Researcher: The binder covers a face of a Nitrospirota PilZ domain-containing protein made of strands and adjoining loops, where exposed hydrophobic side chains lie among charged ones.

The target is MERRYSERIKTGYKTEILYGNDTYTGVVENISASGVNVLTDELAPGFRFRPDDPIELKFQSRTEETVLLKCTIMWTTTIPPQNVRHRIGMEIIDQPWEKFKIL

The starting antibody Fv is VH: EVQLVESGGGVVQPGGSLRLSCAASGFTFSSYLMHWVRQAPGKGLEWVSVISPKSGRKYYADSVKGRFSISRDDSKNSLYLQMNSLRTEDTALYYCAKLLIGYVDDDDDDDYDTDVWGQGTTVTVSS VL: QSVLTQPPSASGTPGQRVTISCSGSSSDIDGLDVNWYQQLPGTAPKLLIYSDSERPSGVPDRFSGSKSGTSASLAISGLQSEDEADYYCAAIGWTASTVFGGGTKLTVL

Folding the sequences together gives this model.
Amino acid sequence: MERRYSERIKTGYKTEILYGNDTYTGVVENISASGVNVLTDELAPGFRFRPDDPIELKFQSRTEETVLLKCTIMWTTTIPPQNVRHRIGMEIIDQPWEKFKIL
Amino acid sequence: EVQLVESGGGVVQPGGSLRLSCAASGFTFSSYLMHWVRQAPGKGLEWVSVISPKSGRKYYADSVKGRFSISRDDSKNSLYLQMNSLRTEDTALYYCAKLLIGYVDDDDDDDYDTDVWGQGTTVTVSS
Amino acid sequence: QSVLTQPPSASGTPGQRVTISCSGSSSDIDGLDVNWYQQLPGTAPKLLIYSDSERPSGVPDRFSGSKSGTSASLAISGLQSEDEADYYCAAIGWTASTVFGGGTKLTVL
Repeated sequence: MERRYSERIKTGYKTEILYGNDTYTGVVENISASGVNVLTDELAPGFRFRPDDPIELKFQSRTEETVLLKCTIMWTTTIPPQNVRHRIGMEIIDQPWEKFKIL
Repeated sequence: EVQLVESGGGVVQPGGSLRLSCAASGFTFSSYLMHWVRQAPGKGLEWVSVISPKSGRKYYADSVKGRFSISRDDSKNSLYLQMNSLRTEDTALYYCAKLLIGYVDDDDDDDYDTDVWGQGTTVTVSS
Repeated sequence: QSVLTQPPSASGTPGQRVTISCSGSSSDIDGLDVNWYQQLPGTAPKLLIYSDSERPSGVPDRFSGSKSGTSASLAISGLQSEDEADYYCAAIGWTASTVFGGGTKLTVL
């Protein structure tokens, strides 16, 4: 399997979301060599992610390798009408090309 | 009243420089990503640049990368665009904008369900 | 390198429904949030639709957005003369970088 640096791929990897001292869950919606979008499972009402905070994703690749992405939150939104699921745009800040190649 | 007001546009020769400013009021400027978007005469919208609020991460369109520099001063509620090595294709109306792109502010529902644009400032690059 | 393609023009008569398309690659549309903007003549753009299909406060429900695969669509039902404007789709990257479509001039006949 070979990736191109400019490529963005739609995925469905289930992921752990490590934020602050807590772990949440969600799905990696798409990913490239530099960034990633995640949709969370339902979280507590009023919960918020903050732009510029560090955040990490942990999931298994298609080859069953554990992938850890260290990221910075760039933007987030909630999904109407309940506003308990969050979509998060993130920049990957550690070895983004090396991590992307194995997905 | 939420407002963005751009200034600093003008006429310059190719290769020249200009610095655009944008004054913000009526919202917590330091909490938001801020953008520059331009529109050449008779043409569509072209995104130019964004700067993040806390860490000041900066991103640029390929067409301006290496020539333009975005910055912000949260103490003055101000956004800036330094434009160097200007080309005739940089001729446009330049908007300062707070785009609604998924940022959630925890103090005011009205702030996070719409965007804010200024009136724009005109940059003309001609010899 | 990303390109969002819109028809350069669209038209309709008052009361009718008009649909404006926005297409790109899966890396440009699918999995990214799509916004729509209205630009009335001589004015700044105004957000019309965000997150593919959500309306900000003050936008009437005759404006609707949808996304399927590599295509997004803005529908305007009950067309009114004041809807005559330019319409832009935009795809929002995870770094908040934004790609605008080329724009569609809507004429109300």

Modeller: The structures are predictions, and every binding outcome is computed from them rather than measured. Numbering is sequential along each chain. Binder residues are marked VH or VL, and unmarked residues belong to the target.

Researcher: What happens with VH Leu33Arg and VH Ser52Asn? The leucine grazes Met74 and Trp75, and the serine hydrogen-bonds to Asp52.

Modeller: The modelled interface deteriorates, with no reliable pose. A charge beside hydrophobic residues or a larger side chain at Asp52 could be responsible. The starting design stays.

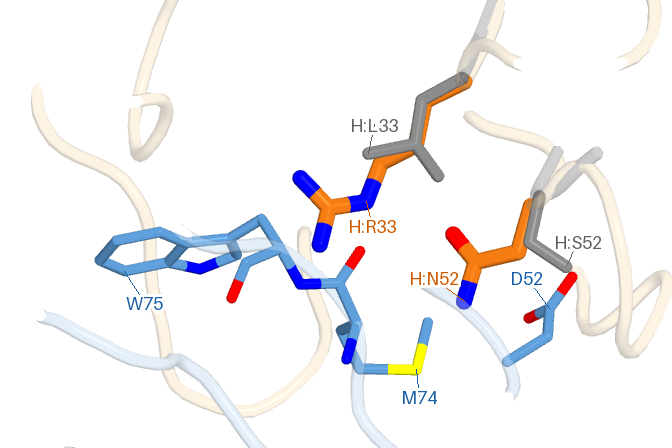
VH Leu33Arg and VH Ser52Asn are overlaid on the earlier pose near Asp52, Met74 and Trp75, with old side chains gray, new ones orange and target residues blue. Each close-up shows one of several predicted models, with close polar atoms joined by dashes; the text follows the consensus of the predictions, so the two can differ.

Researcher: And VH Gly102Glu, in CDR-H3? The glycine forms a backbone hydrogen bond with Thr77.

Modeller: It is predicted to be neutral and is not kept. The glutamate only brushes Pro51 and Thr76, while VH Tyr103 loses its backbone bond to Thr76 and gains packing on Arg48. The loop seems to trade contacts evenly.

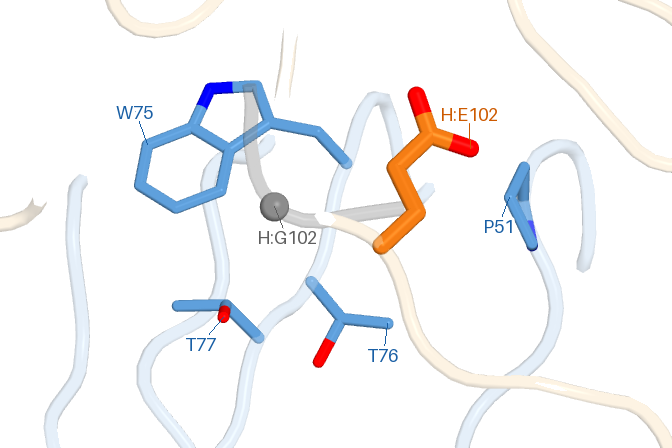
VH Gly102Glu is shown with Pro51, Thr76 and Thr77.

Researcher: VL Ser27, in CDR-L1, has a backbone hydrogen bond to Arg8. How does VL Ser27Arg fare?

Modeller: Predicted binding is reduced, and the placement becomes uncertain. Serine may suit the local loop shape, and arginine could additionally repel Arg8.

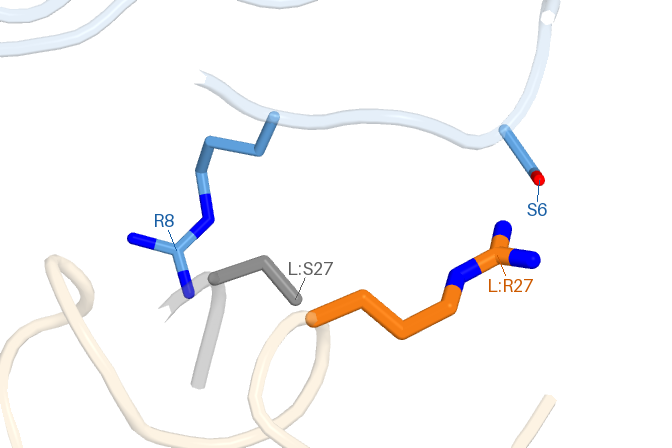
VL Ser27Arg is shown with Ser6 and Arg8.

Researcher: What about VH Leu33Val with VH Tyr59Lys? The leucine lightly touches Met74 and Trp75, while the tyrosine packs on Met74 and hydrogen-bonds to Glu91.

Modeller: The pair is predicted to be damaging and yields no dependable pose. Lysine could complement Glu91 but lacks a ring to cover Met74. The shorter valine may also contribute.

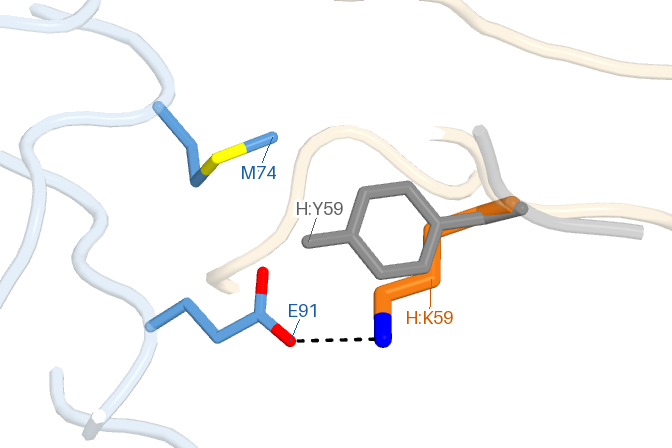
VH Tyr59Lys is shown with Met74 and Glu91.

Researcher: Consider VH Asp106Tyr, VL Ser27Gly and VL Glu54Ile. The original residues pack on Arg48, bond through the backbone to Arg8, and pack on Pro80, respectively.

Modeller: Together they are predicted to be deleterious, leaving the docking unresolved. Removing an acid beside Arg48 may hurt, as may loosening CDR-L1 with glycine, but their effects cannot be separated.

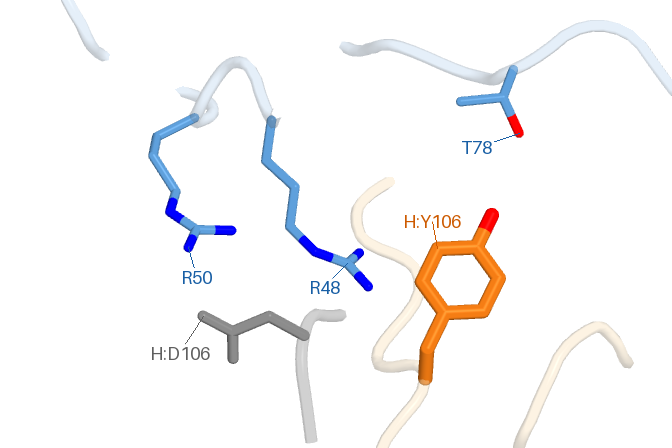
VH Asp106Tyr is overlaid on the earlier pose near Arg48, Arg50 and Thr78.

Researcher: VH Ser52Thr and VL Asp30Glu are conservative substitutions. The serine bonds to Asp52, and the aspartate packs and forms a salt bridge with Lys10. What follows?

Modeller: The modelled interface deteriorates, and no pose is trustworthy. Both retain their functional groups, so added branching or length may disturb the fit.

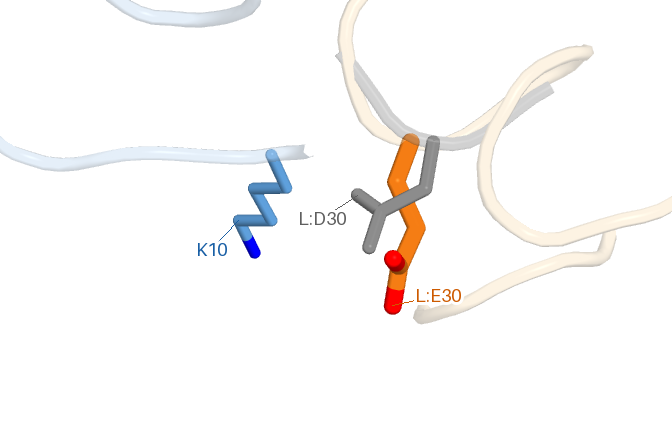
VL Asp30Glu is shown with Lys10.

Researcher: What does VH Asp106Gln do alone, replacing the aspartate that rests against Arg48?

Modeller: It is predicted to be damaging, with no well-defined complex. Like the earlier tyrosine, glutamine is larger and uncharged, suggesting that a short acid suits this arginine-rich patch.

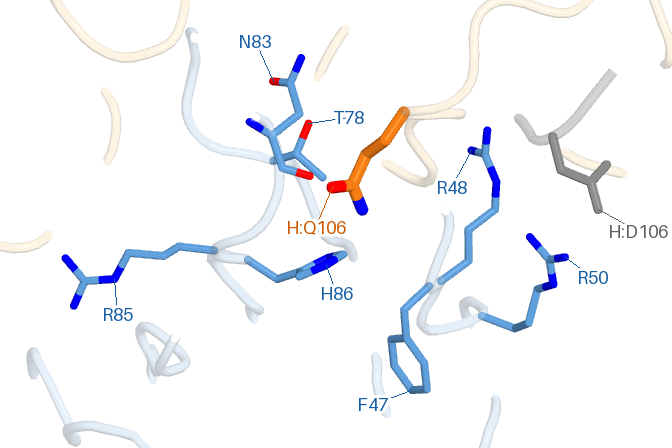
VH Asp106Gln is overlaid on the earlier pose near Arg48, Arg50 and Arg85.

Researcher: And VH Arg57Ala with VL Gly93Ser? The arginine bonds to Thr72, packs on it and Met74, and forms a salt bridge with Glu91. The glycine has a backbone bond to Trp75.

Modeller: Predicted binding is reduced, without a convincing pose. Losing arginine's reach and charge is a plausible cause, though the serine is not cleared.

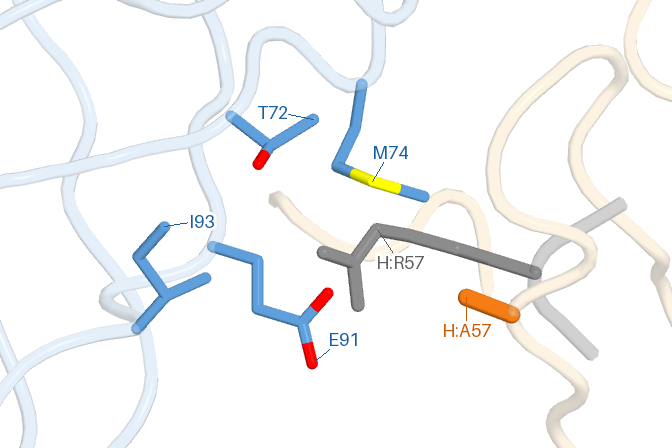
VH Arg57Ala is shown with Thr72, Met74 and Glu91.

Researcher: How about VH Tyr59Glu with VL Ser27Gly? These replace the tyrosine contacting Met74 and Glu91 and the serine bonded to Arg8.

Modeller: This variant is predicted to be deleterious, and its orientation is uncertain. Glutamate, like lysine, lacks the ring and might also repel Glu91, although the glycine could share responsibility. The starting design remains the best design so far.

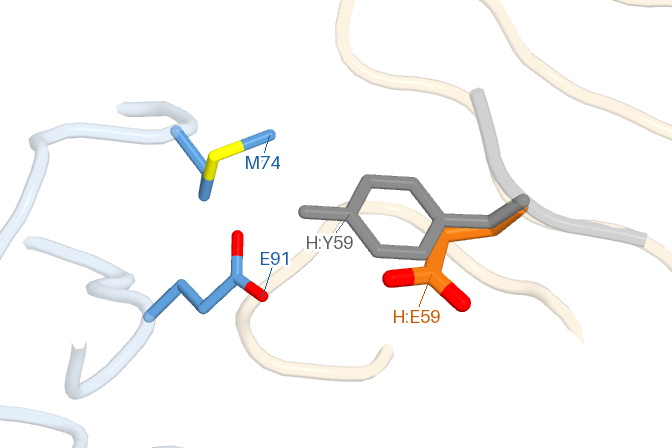
VH Tyr59Glu is overlaid on the earlier pose near Met74 and Glu91.

Researcher: Take VH Val104Pro, VL Asp33Pro and VL Glu54Gln. The valine skims Arg48, Thr76 and Thr78. The aspartate packs on Trp75 and forms a salt bridge with Arg87, and the glutamate packs on Pro80.

Modeller: The modelled interface improves, and all three are carried forward. VH Pro104 makes a backbone bond to Arg48, VL Pro33 packs on Trp75 without the salt bridge, and VL Gln54 only grazes Pro80. VH Tyr103 gains packing on Arg48 and a bond to the Phe49 backbone, while VH Gly102 loses its bond to Thr77. The prolines may stiffen their loops favorably, but no substitution is isolated.

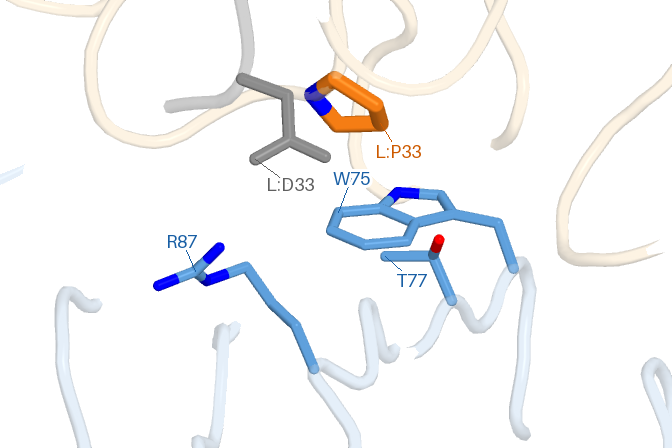
VL Asp33Pro is shown with Trp75, Thr77 and Arg87.

Researcher: On that design, VH Pro53 packs on Asp52, and VH Arg57 packs on Thr72 and forms salt bridges with Asp52 and Glu91. What of VH Pro53Glu with VH Arg57Gln?

Modeller: Predicted binding is sharply reduced, and no credible pose emerges. Adding an acid while removing a positive charge probably mismatches this acidic patch.

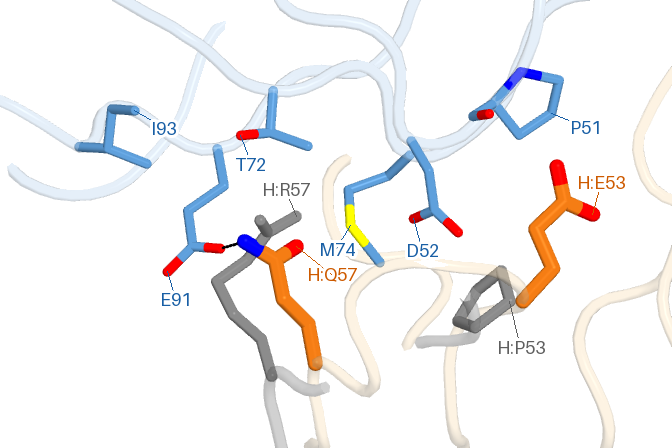
VH Pro53Glu and VH Arg57Gln are shown with Asp52, Thr72 and Glu91.

Researcher: What about VH Ile101Gln, VH Tyr103Asn and VL Gly93Leu? The isoleucine packs on Trp75, which the glycine brushes. The tyrosine lies against Arg48 and Thr76 through Thr78, bonding to the backbones of Phe49 and Thr76.

Modeller: The combination is predicted to be tolerated, without gain, so it is not kept. VH Asn103 scarcely reaches Thr78 and Asn83, and VH Pro104 and VH Asp105 lose their links to Arg48 and Arg50. New backbone bonds, from VH Gln101 to Thr76 and VL Leu93 to Trp75, may compensate.

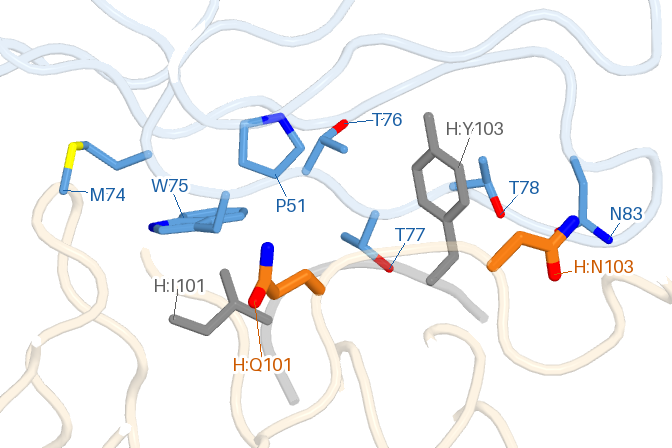
VH Tyr103Asn and VH Ile101Gln are shown with Trp75, Thr76, Thr78 and Asn83.

Researcher: And VH Ser55Gln, VH Tyr59Pro and VL Ile92Val? The serine bonds to Asp52, the tyrosine bonds to and packs on Glu91, and the isoleucine packs on Trp75.

Modeller: The modelled interface deteriorates, leaving the binder without a settled position. Proline cannot supply tyrosine's hydroxyl or aromatic surface, but altered fit at Asp52 or Trp75 could matter too.

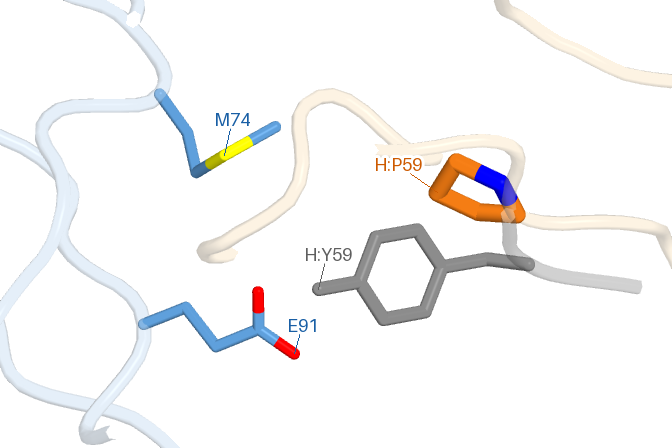
VH Tyr59Pro is shown with Met74 and Glu91.

Researcher: How does VH Ile101Val fare with VL Thr95Asn? The isoleucine packs on Trp75, and the threonine, in CDR-L3, just reaches Met74.

Modeller: The pair is predicted to be strongly advantageous and becomes the best design so far. The valine only skims Trp75 through Thr77, and the asparagine Met74 and Trp75, so direct contacts do not explain the gain. The pose shifts, which may matter more: VH Arg57 bonds to the Ile73 backbone, VL Asp30 packs on Lys10 and VL Leu32 on Asn30, while VH Pro53 and VH Lys54 lose contacts with Asp52.

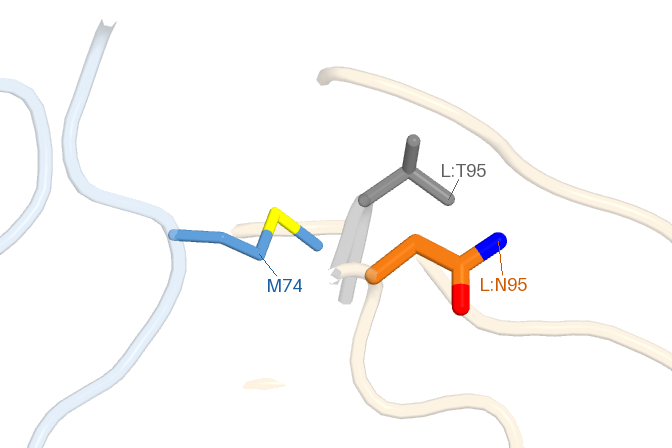
VL Thr95Asn is shown with Met74.

Researcher: What does VH Val101Ile do, restoring isoleucine where valine lightly touches Trp75 through Thr77?

Modeller: It is predicted to be beneficial and is kept. Isoleucine only grazes Thr77, and VL Asp30 loses its packing and salt bridge with Lys10, so the contacts offer no explanation. The reversal does isolate VL Thr95Asn as the source of the preceding gain.

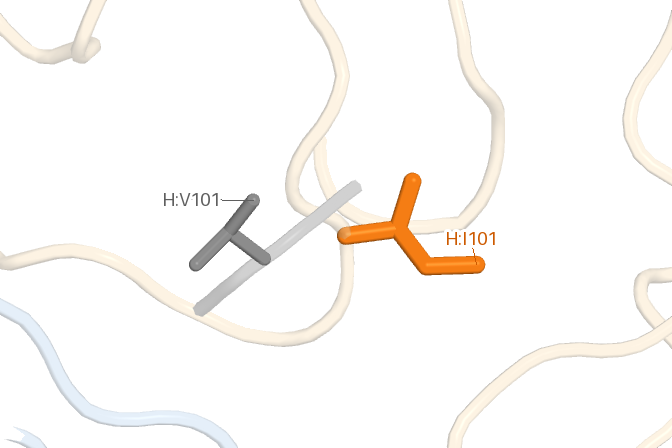
VH Val101Ile is shown with the old binder overlaid on the new pose and no target residue close enough to draw.

Researcher: And VH Ser52Met with VH Arg57Trp? Both original residues now pack on Met74, and the arginine also pairs with Asp52 and Glu91 and bonds to the Ile73 backbone.

Modeller: These are predicted to be severely damaging, with no reliable pose. Tryptophan cannot form the salt bridges, and both bulky replacements may crowd Met74.

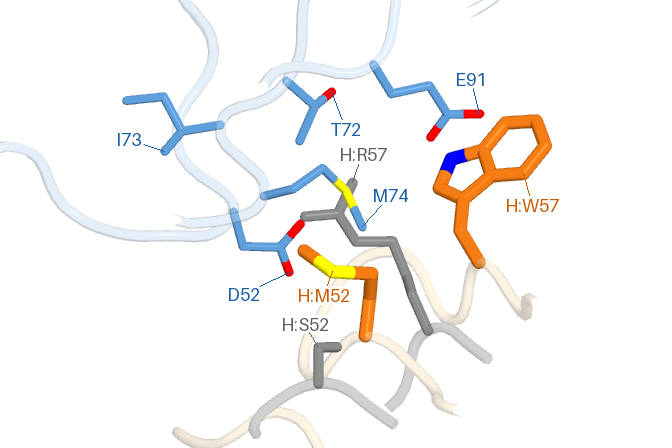
VH Arg57Trp and VH Ser52Met are shown with Asp52, Ile73, Met74 and Glu91.

Researcher: Which design is best overall?

Modeller: The one carrying VH Val104Pro, VL Asp33Pro, VL Glu54Gln and VL Thr95Asn. Its interface is confidently modelled, and predicted binding is greatly improved over the start.

Its sequence is VH: EVQLVESGGGVVQPGGSLRLSCAASGFTFSSYLMHWVRQAPGKGLEWVSVISPKSGRKYYADSVKGRFSISRDDSKNSLYLQMNSLRTEDTALYYCAKLLIGYPDDDDDDDYDTDVWGQGTTVTVSS VL: QSVLTQPPSASGTPGQRVTISCSGSSSDIDGLPVNWYQQLPGTAPKLLIYSDSQRPSGVPDRFSGSKSGTSASLAISGLQSEDEADYYCAAIGWNASTVFGGGTKLTVL

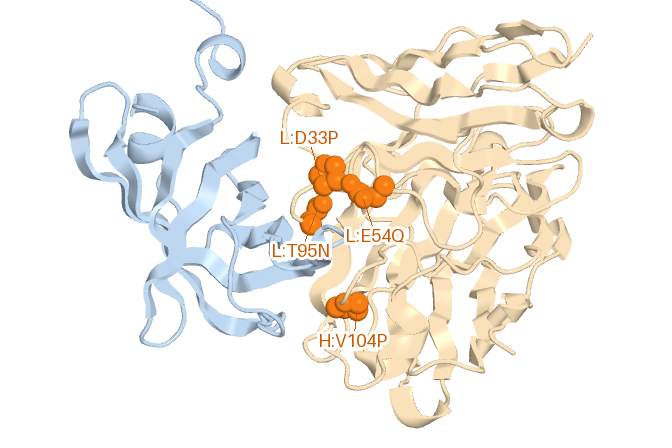
The final complex shows the target in pale blue, the binder in pale orange and the substituted side chains as orange spheres.

Researcher: What does this target want from a binder?

Modeller: The predictions favor hydrophobic cover for Trp75, supplied by VH Leu100, VL Pro33 and VL Ile92. VL Trp94, never substituted, spreads across Ser34 through Val36, Met90 and Glu91, with backbone bonds to Asn37 and Trp75. Around Met74, Asp52 and Glu91, they favor a long cation at VH 57, tyrosine at VH 59 and small serines at VH 52 and 55, although that evidence comes from combined substitutions. Arg87 pairs with VL Asp52.

Isolated comparisons favor aspartate at VH 106 beside Arg48, asparagine at VL 95, isoleucine over valine at VH 101, and serine over arginine at VL 27. VH 102 appears more permissive. The predictions argue against adding acid or bulk to CDR-H2 near the target's acidic patch, or removing the charges that complement the target at VH 57 and VH 106.